The starting design was an antibody Fv, a paired heavy-chain and light-chain variable domain, modelled against the phosphoribosylformylglycinamidine synthase subunit PurS from Synergistales.

Target sequence: MLRHVHVFVQLKEGVLDIQGKTVANSLVSLGHDSLGSAKVGKYIQLWIEADSAAGARKEAEQMCDDLLVNPIIEQYRIEVEGE

Starting design: VH: QVQLQQSGAELVKPGASVKLSCKASGYTSTHNHIYWVKQRPGQGLEWIGEINLERGKANFNEKFKSKATLTVDKSSSTAYMQLSSLTSEDSAVYYCTRPSDRTYWGQGTLVTVSA VL: DIQMTQSPASLSVSVGETVTITCRASENIGIVLAWYQQKQGKSPQLLVYAMDVLADGVPSRFSGSGSGTQYSLKINSLQSEDFGSYYCQHFINRVLTFGGGTKLEIK

Predicted structure:
């Protein structure tokens, strides 16, 4: 069964978010003075052949470990459709 | 606590092979790979390769592809590096490490290649 | 391949001085830059990651910064325990790249 998996990748706390700072500065200069800050992450969608949602989650975790996430600067969260 | 325990010092002859070990203990859900690093006396750090502890898939610095072989024993969470066709250029301290925001290093294994 | 050029190769300084070590990347690596300290006969230890984030337990006299492809490690008010070697490191896609190192010696 092909399972839809959502991977949300964000910078760890305290890590400089250059893109988030740029976005926030641009929005403030366009008049959005109520904006305190912005953070920019990655959203990755995967379609994984698996017999269970738990199996799909485990495979997605391995993909994060191998490629999708830099363990020094990033953290991630996984959601599997139908859990 | 996460710890990387490496095997003891080796004294070997040119042309021989040596197998070094790196045992991971106290593992958490962090990056499940072991990276190997070479340091010759008075020299800098040089990446050799890495191996996935779960699946045993290895990735190498091109410079070391013909020198090093990486394997794992999943049941003991132990990574191994075999160095082949040893020369004096292979005399070094070899570290295993696990990069993260709390990077862990083994204590190092001294390999001395002497006729 | 990304190359990390580190300078100076060595530096003789006195306790209490301020030291800056630099590292240049051959291409844009963003914030993906770490600094390690290696004391004589010991394994390397992480000082700074993500360019400017201090690792746990690292004294605030250490700081990292960067602009473009230039990165710096600064040690304010050098202490006797700070002598040793320092390395910058880049890590991406399961590849480790180190700078050539800086040996910090007591004057």
């Amino acid at each position: 069964m092909l399972r839809h998996v959502h991977v949300f990748v964000q910078l760890k706390e305290g890590v400089l978010d250059i893109q988030g700072k740029t976005v926030a500065n641009s929005l403030v200069s366009l008049g959005h003075d109520s904006l305190g800050s912005a953070k920019v992450g990655k959203y990755i969608q995967l379609w994984i052949e698996a017999d269970s949602a738990a199996g799909a989650r485990k495979e997605a975790e391995q993909m994060c470990d191998d490629l999708l996430v830099n363990p020094i600067i990033e953290q991630y969260r996984i959601e599997v459709e139908g859990e | 606590q996460v710890q990387l325990q490496q095997s003891g010092a080796e004294l070997v002859k040119p042309g021989a092979s040596v197998k070094l070990s790196c045992k991971a203990s106290g593992y958490t859900s962090t990056h499940n790979h072991i990276y190997w690093v070479k340091q010759r006396p008075g020299q800098g750090l040089e990446w050799i390769g890495e191996i996935n502890l779960e699946r045993g898939k290895a990735n190498f610095n091109e410079k070391f592809k013909s020198k090093a072989t990486l394997t794992v024993d999943k049941s003991s969470s132990t990574a191994y590096m075999q160095l082949s066709s040893l020369t004096s250029e292979d005399s070094a301290v070899y570290y295993c490490t696990r990069p993260s925001d709390r990077t862990y290093w083994g204590q190092g294994t001294l390999v001395t290649v002497s006729a | 391949d990304i190359q990390m050029t580190q300078s100076p190769a060595s530096l003789s300084v006195s306790v209490g001085e301020t030291v800056t070590i630099t590292c240049r990347a051959s291409e844009n690596i963003g914030i993906v830059l770490a600094w390690y300290q290696q004391k004589q006969g010991k394994s390397p230890q992480l000082l700074v990651y993500a360019m400017d984030v201090l690792a746990d337990g690292v004294p605030s006299r250490f700081s990292g910064s960067g602009s473009g492809t230039q990165y710096s490690l600064k040690i304010n008010s050098l202490q006797s325990e700070d002598f040793g070697s320092y390395y910058c490191q880049h890590f991406i896609n399961r590849v480790l790249t180190f700078g050539g190192g800086t040996k910090l010696e007591i004057k």

Residues were numbered sequentially along each chain, not by an antibody convention. All structures and outcomes came from computation, and none was checked by experiment.

The heavy-chain CDR-H1 and CDR-H2 loops faced the target's acidic helical pair, Asp65 and Asp66. Heavy-chain His31, Asn32, His33 and Asn52 made hydrogen bonds there, and Arg55 formed a salt bridge with target Asp66. In CDR-H3, heavy-chain Asp101 paired with target Lys12.

A neighboring target loop, Asn70 to Ile72, lay against light-chain Phe91, with light-chain Tyr49 and heavy-chain Pro99 also meeting target Ile72. Light-chain Ile31 and Ala50 covered target Val15, Leu16 and Ile18, while light-chain Arg94 reached target Asp66. Each candidate was built from, and compared with, the best design so far, called the working design.

## Candidate 1: CDR-H1 and CDR-L3

Heavy-chain T30R with light-chain F91P and N93F gave a large predicted loss. No reliable binding arrangement emerged. The original residues at heavy-chain 30 and light-chain 93 had only grazed the target, whereas light-chain Phe91 had packed against target Asn70, Pro71 and Ile72 and hydrogen-bonded to Asn70 through its backbone. Proline lacks both an aromatic ring and a backbone NH, making it a plausible but unproven cause.

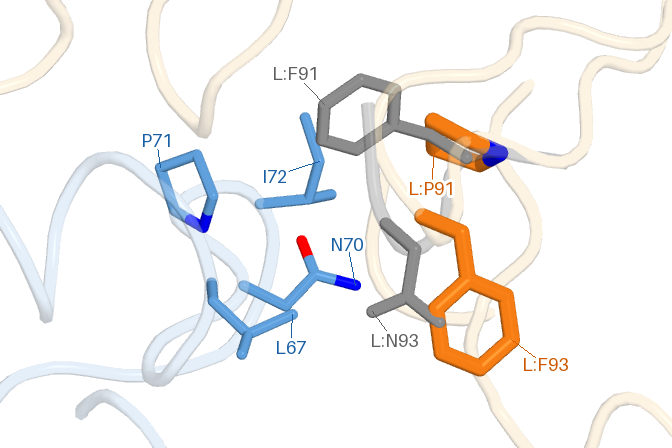
Light-chain F91P and N93F beside target Leu67, Asn70, Pro71 and Ile72, with old side chains gray, new ones orange and target residues blue. Dashes in these pictures mark polar contacts in a single prediction; a bond that most other predictions lack is treated as absent in the text.

## Candidate 2: Light-chain 32

With light-chain V32M, the Fv was predicted to bind more weakly. Valine had brushed target Asn70 and Ile73. The longer methionine packed against Ile73, as light-chain Ile31 now did too. The added packing did not explain the loss.

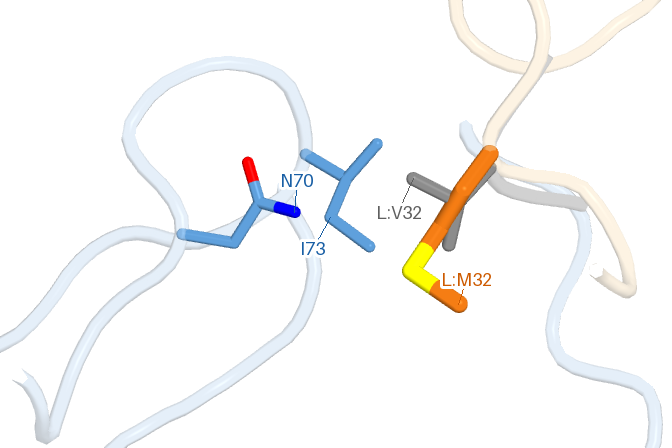
Light-chain V32M with target Asn70 and Ile73.

## Candidate 3: Light-chain 92

Light-chain I92D produced a predicted gain and entered the working design. Isoleucine and aspartate each made only marginal contact with target Asn70, so the contacts offered no clear reason. A small, charged side chain may have suited this polar edge better than a hydrophobic one.

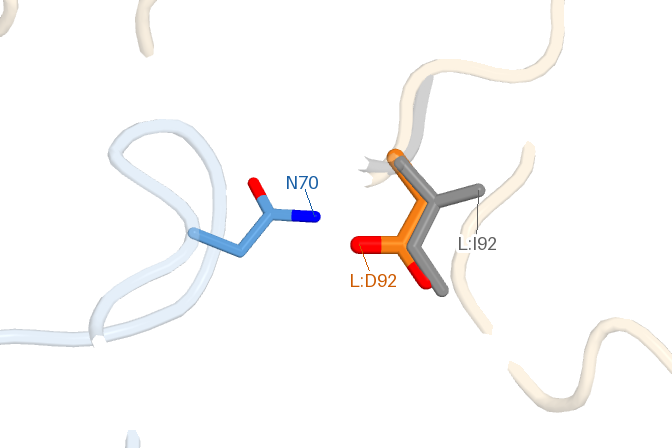
Light-chain I92D near target Asn70.

## Candidate 4: Heavy-chain 55

Heavy-chain R55Y was predicted to bind more weakly. Tyrosine rested against target Gln62, giving up arginine's salt bridge to Asp66. Heavy-chain His31 and His33 also lost their hydrogen bonds to target Asp65, suggesting that the positive charge helped seat the surrounding polar network.

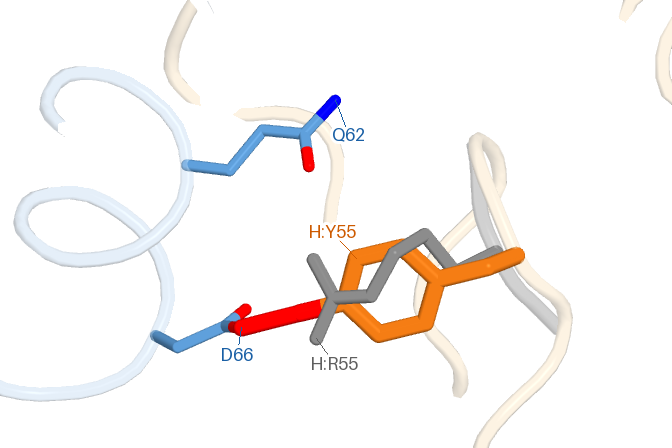
Heavy-chain R55Y with target Gln62 and Asp66.

## Candidate 5: Heavy-chain 99

Heavy-chain P99I left predicted binding essentially unchanged and was not kept. In the working design, proline lay only loosely against target Pro71 and Ile72; isoleucine packed on Ile72. Meanwhile, heavy-chain Asn52 switched its hydrogen bond from target Asp66 to Asp65, and heavy-chain His33 lost its bond to Asp66. These shifts may have offset one another.

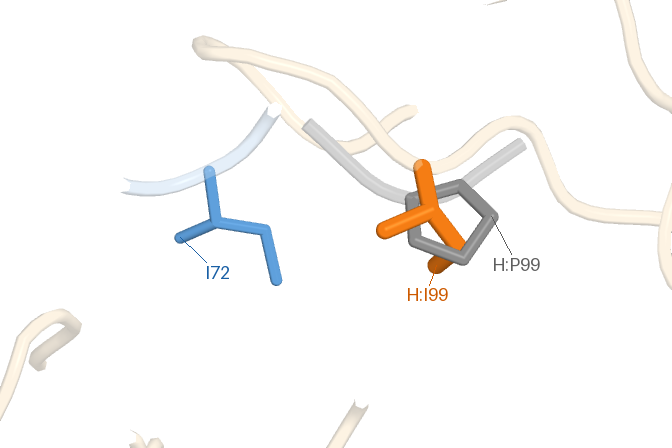
Heavy-chain P99I beside target Ile72.

## Candidate 6: Light-chain 92

Light-chain D92R brought a large predicted loss. Like aspartate, arginine scarcely met target Asn70. Elsewhere, heavy-chain His31 lost its hold on target Asp65 and Pro71, although heavy-chain His33 and light-chain Val53 gained packing. The greater bulk or reversed charge may have shifted how the Fv sat.

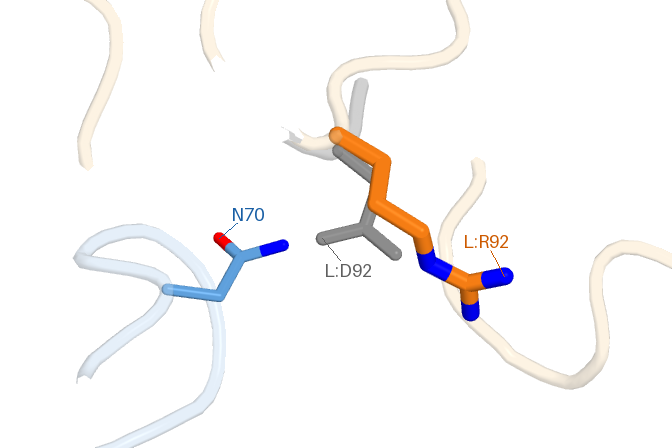
Light-chain D92R near target Asn70.

## Candidate 7: Heavy-chain 33

After heavy-chain H33F, predicted binding was weaker. Histidine had hydrogen-bonded to target Asp65 and Asp66, but phenylalanine, whose ring has no polar atoms, could only lie against them. Heavy-chain His31, Asn32 and Asn52 lost hydrogen bonds as well. Covering carboxylates without offering a polar partner was probably costly.

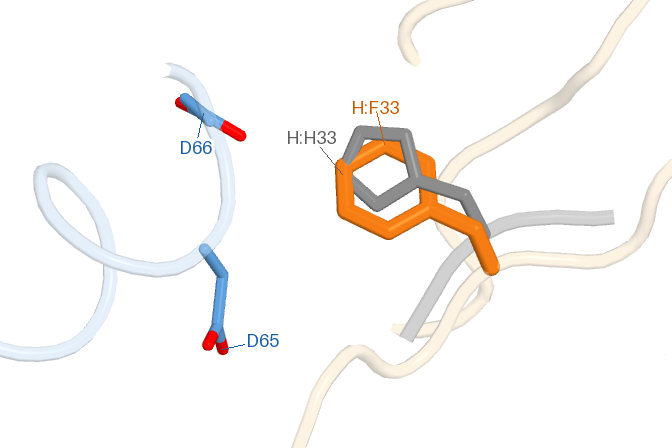
Heavy-chain H33F with target Asp65 and Asp66.

## Candidate 8: CDR-H2 and CDR-H3

Together, heavy-chain N52D, R55I and D101S were predicted to bind far more weakly. The complex could not be placed with confidence. The substitutions removed the side chains that had formed salt bridges to target Asp66 and Lys12, and put a negative charge where heavy-chain Asn52 had hydrogen-bonded to Asp66. Repulsion was plausible, but the individual effects could not be separated.

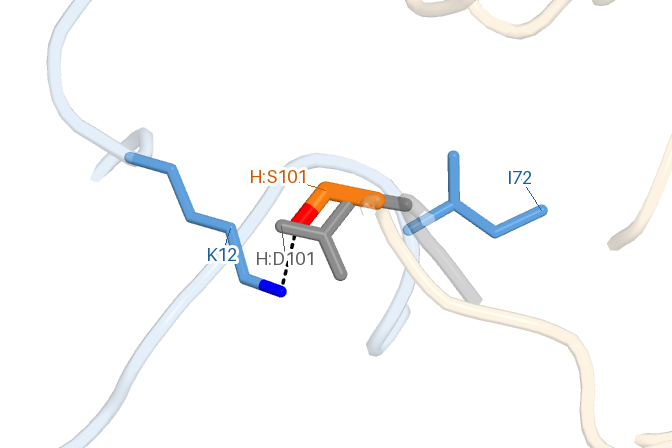
Heavy-chain D101S with target Lys12 and Ile72.

## Candidate 9: Light-chain 92

Light-chain D92Y was a predicted loss. Aspartate's light touch on target Asn70 gave way to no consistent contact at all. Aspartate had now outperformed isoleucine, arginine and tyrosine, which suggested a preference for small size, negative charge or both.

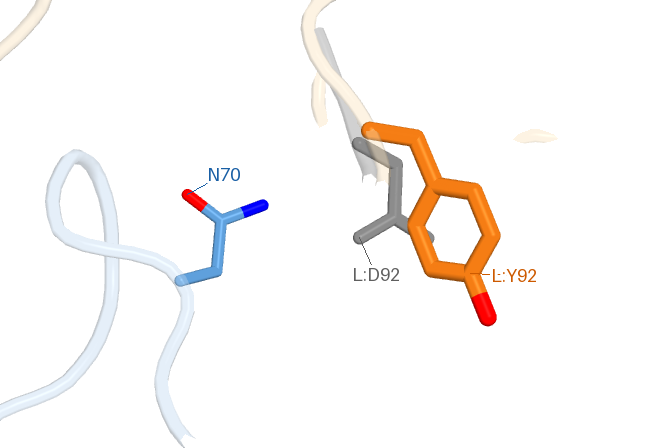
Light-chain D92Y near target Asn70.

## Candidate 10: Heavy-chain 55

The heavy-chain R55N candidate was predicted to bind more weakly. Short, neutral asparagine hardly reached target Asp66, arginine's salt-bridge partner, and heavy-chain His31 and His33 lost hydrogen bonds to target Asp65. As with tyrosine, polarity apparently could not replace a positive charge on a long side chain.

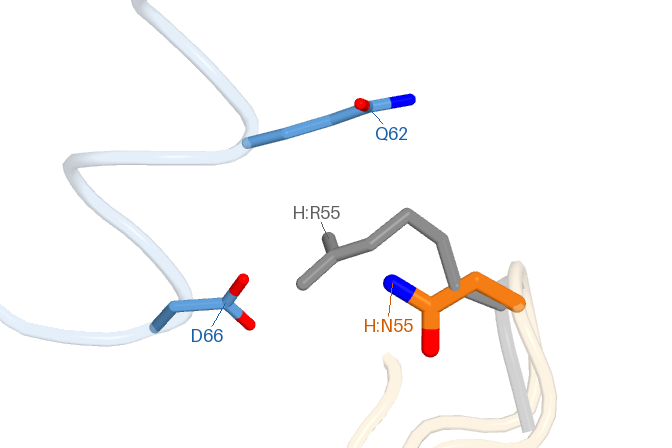
Heavy-chain R55N with target Gln62 and Asp66.

## Candidate 11: CDR-H1 and CDR-H2

Combining heavy-chain N32H, H33R and E54T led to a large predicted loss. Heavy-chain Arg33 replaced histidine's hydrogen bonds with salt bridges to target Asp65 and Asp66. Heavy-chain His32 hydrogen-bonded to target Gln62 in place of the earlier backbone bond to Asp65, while position 54 stayed peripheral. However, heavy-chain His31 lost its contacts with target Asp65 and Pro71. The new charge pairs may not have compensated for that disruption, though no single substitution could be blamed.

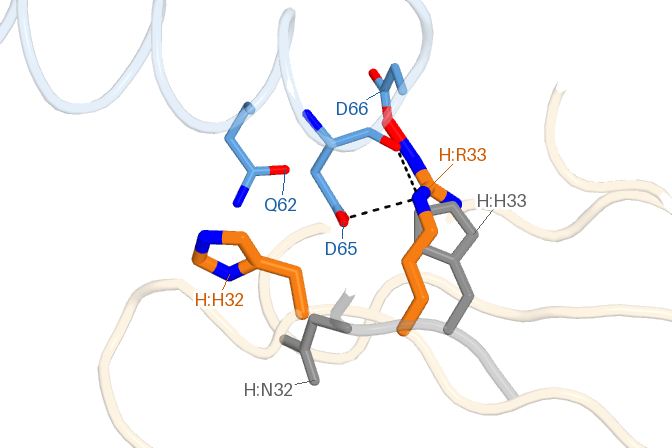
Heavy-chain H33R and N32H with target Gln62, Asp65 and Asp66.

## Candidate 12: CDR-H3 and CDR-L1

Heavy-chain R102S with light-chain I31V and V32M was predicted to bind more tightly, and all three joined the working design. Neither residue at heavy-chain 102 held a lasting contact. Light-chain Ile31 had covered target Val15, Leu16 and Ile18; valine instead met Ile18 and Ile73, while light-chain Met32 also packed on Ile73.

V32M alone had been a predicted loss in an earlier background. A smaller neighbor may have made room for methionine, but heavy-chain R102S or the previously adopted light-chain Asp92 could also have mattered.

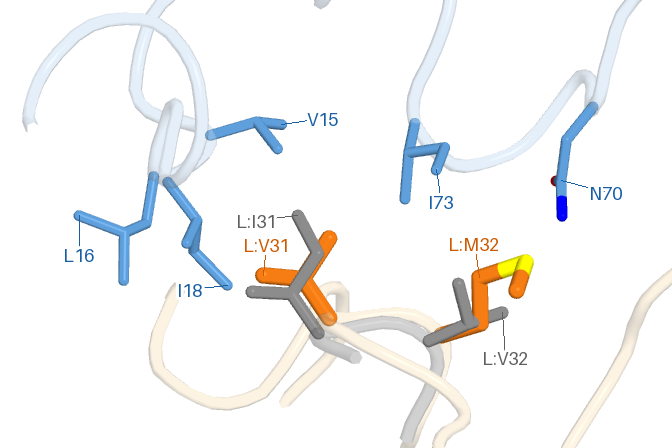
Light-chain I31V and V32M with target Val15, Leu16, Ile18, Asn70 and Ile73.

## Candidate 13: Heavy-chain 32

A predicted loss followed heavy-chain N32Y. Asparagine's backbone hydrogen bond to target Asp65 dwindled to a slight contact, and heavy-chain His31 stopped hydrogen-bonding to that residue, although packing increased elsewhere. The bulky ring may have displaced the loop, showing how a side chain could matter even where the backbone made the contact.

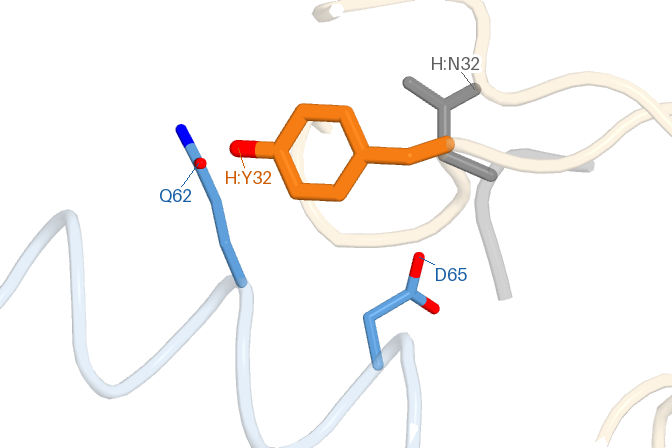
Heavy-chain N32Y with target Gln62 and Asp65.

## Candidate 14: CDR-H2 and CDR-L2

With heavy-chain N52K and R55E plus light-chain V53Y, predicted binding was much weaker. No dependable model of the complex resulted. Heavy-chain Asn52 and Arg55 had both engaged target Asp66, while light-chain Val53 had only skimmed target Gly14 and Val15. Glutamate facing an acidic patch was a likely liability, although it was not tested alone.

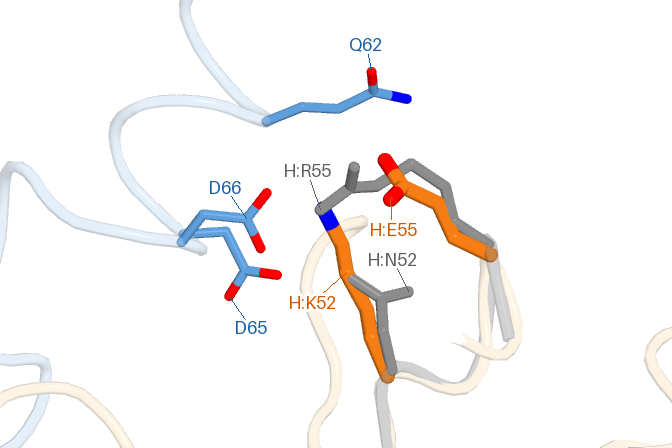
Heavy-chain R55E and N52K, laid onto the earlier design's pose, with target Gln62, Asp65 and Asp66.

## Candidate 15: Light-chain 49, 52 and 91

Light-chain Y49H, D52Y and F91H amounted to a large predicted loss. The position of the Fv became uncertain. Light-chain Asp52 had made no regular contact, but Tyr49 and Phe91 had both packed on target Ile72. Smaller, more polar histidines may have covered this hydrophobic loop poorly, though the grouped substitutions left the cause open.

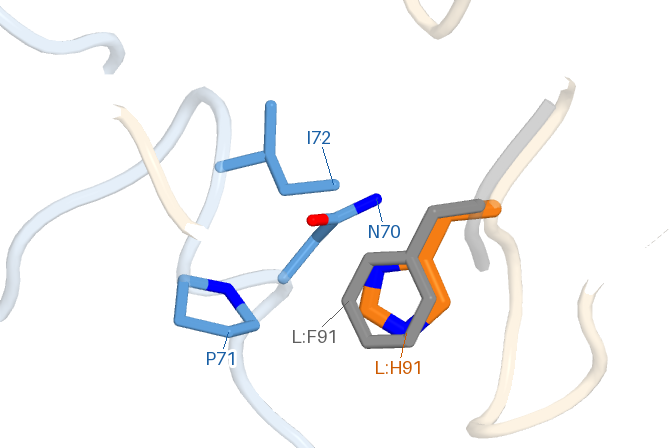
Light-chain F91H with target Asn70, Pro71 and Ile72.

## Candidate 16: Heavy-chain 101

Heavy-chain D101R was predicted to bind more tightly and was carried forward. Aspartate's salt bridge with target Lys12 disappeared. Arginine packed against that lysine despite their like charges, and hydrogen-bonded to the backbone of target Ile72. Heavy-chain Asn52 and Arg55 gained bonds to target Asp65, while heavy-chain His31, Asn32 and His33 lost some of theirs to the acidic pair. The new backbone bond and rearranged network may have outweighed the repulsion.

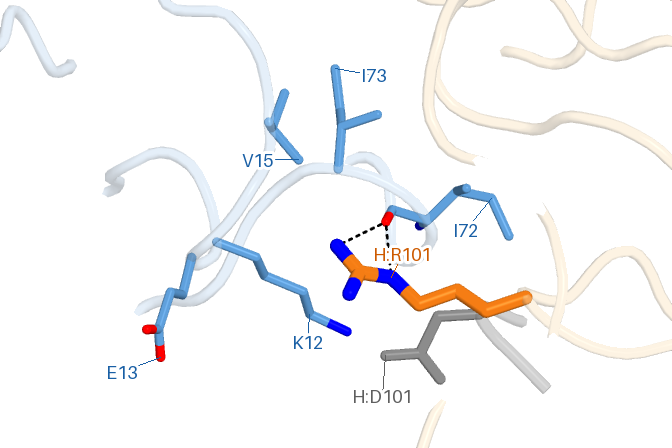
Heavy-chain D101R with target Lys12, Glu13, Val15, Ile72 and Ile73.

## The resulting design

The best design overall carried heavy-chain D101R and R102S with light-chain I31V, V32M and I92D. It was predicted to bind far more tightly than the starting design, with a confidently modelled interface in which light-chain Asp92 hydrogen-bonded to target Asn70.

Final design: VH: QVQLQQSGAELVKPGASVKLSCKASGYTSTHNHIYWVKQRPGQGLEWIGEINLERGKANFNEKFKSKATLTVDKSSSTAYMQLSSLTSEDSAVYYCTRPSRSTYWGQGTLVTVSA VL: DIQMTQSPASLSVSVGETVTITCRASENIGVMLAWYQQKQGKSPQLLVYAMDVLADGVPSRFSGSGSGTQYSLKINSLQSEDFGSYYCQHFDNRVLTFGGGTKLEIK

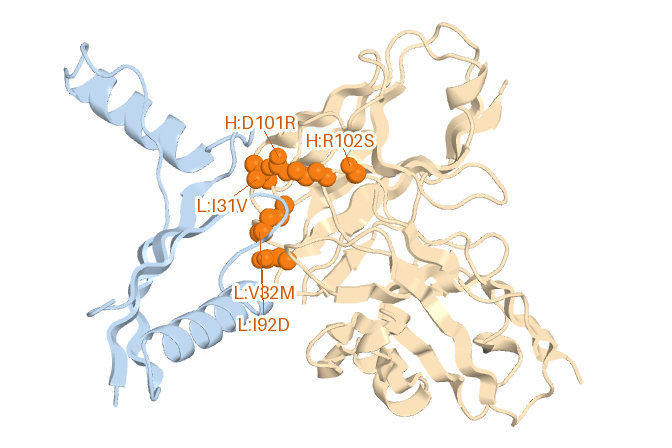
The whole final complex, with the target pale blue, the binder pale orange and side chains that differ from the start as orange spheres.

## What the target wanted

At target Asp65 and Asp66, the predictions favored a long, positive side chain at heavy-chain 55 amid compact polar residues: heavy-chain His31, Asn32, His33 and Asn52. Light-chain Arg94 also engaged Asp66 but was never varied.

The target's hydrophobic Ile18, Pro71, Ile72 and Ile73 were met by aromatic light-chain Tyr49 and Phe91 and by light-chain Val31 and Met32, although support for these came from contacts and grouped substitutions. The predictions also favored a small acidic residue at light-chain 92, beside target Asn70, and arginine at heavy-chain 101, within reach of the target Ile72 backbone.

They disfavored removing the positive charge at heavy-chain 55, placing tyrosine at heavy-chain 32 or phenylalanine at 33, and enlarging light-chain 92. Extra packing or new salt bridges did not ensure a predicted gain, particularly when the hydrogen bonds around target Asp65 were lost in exchange.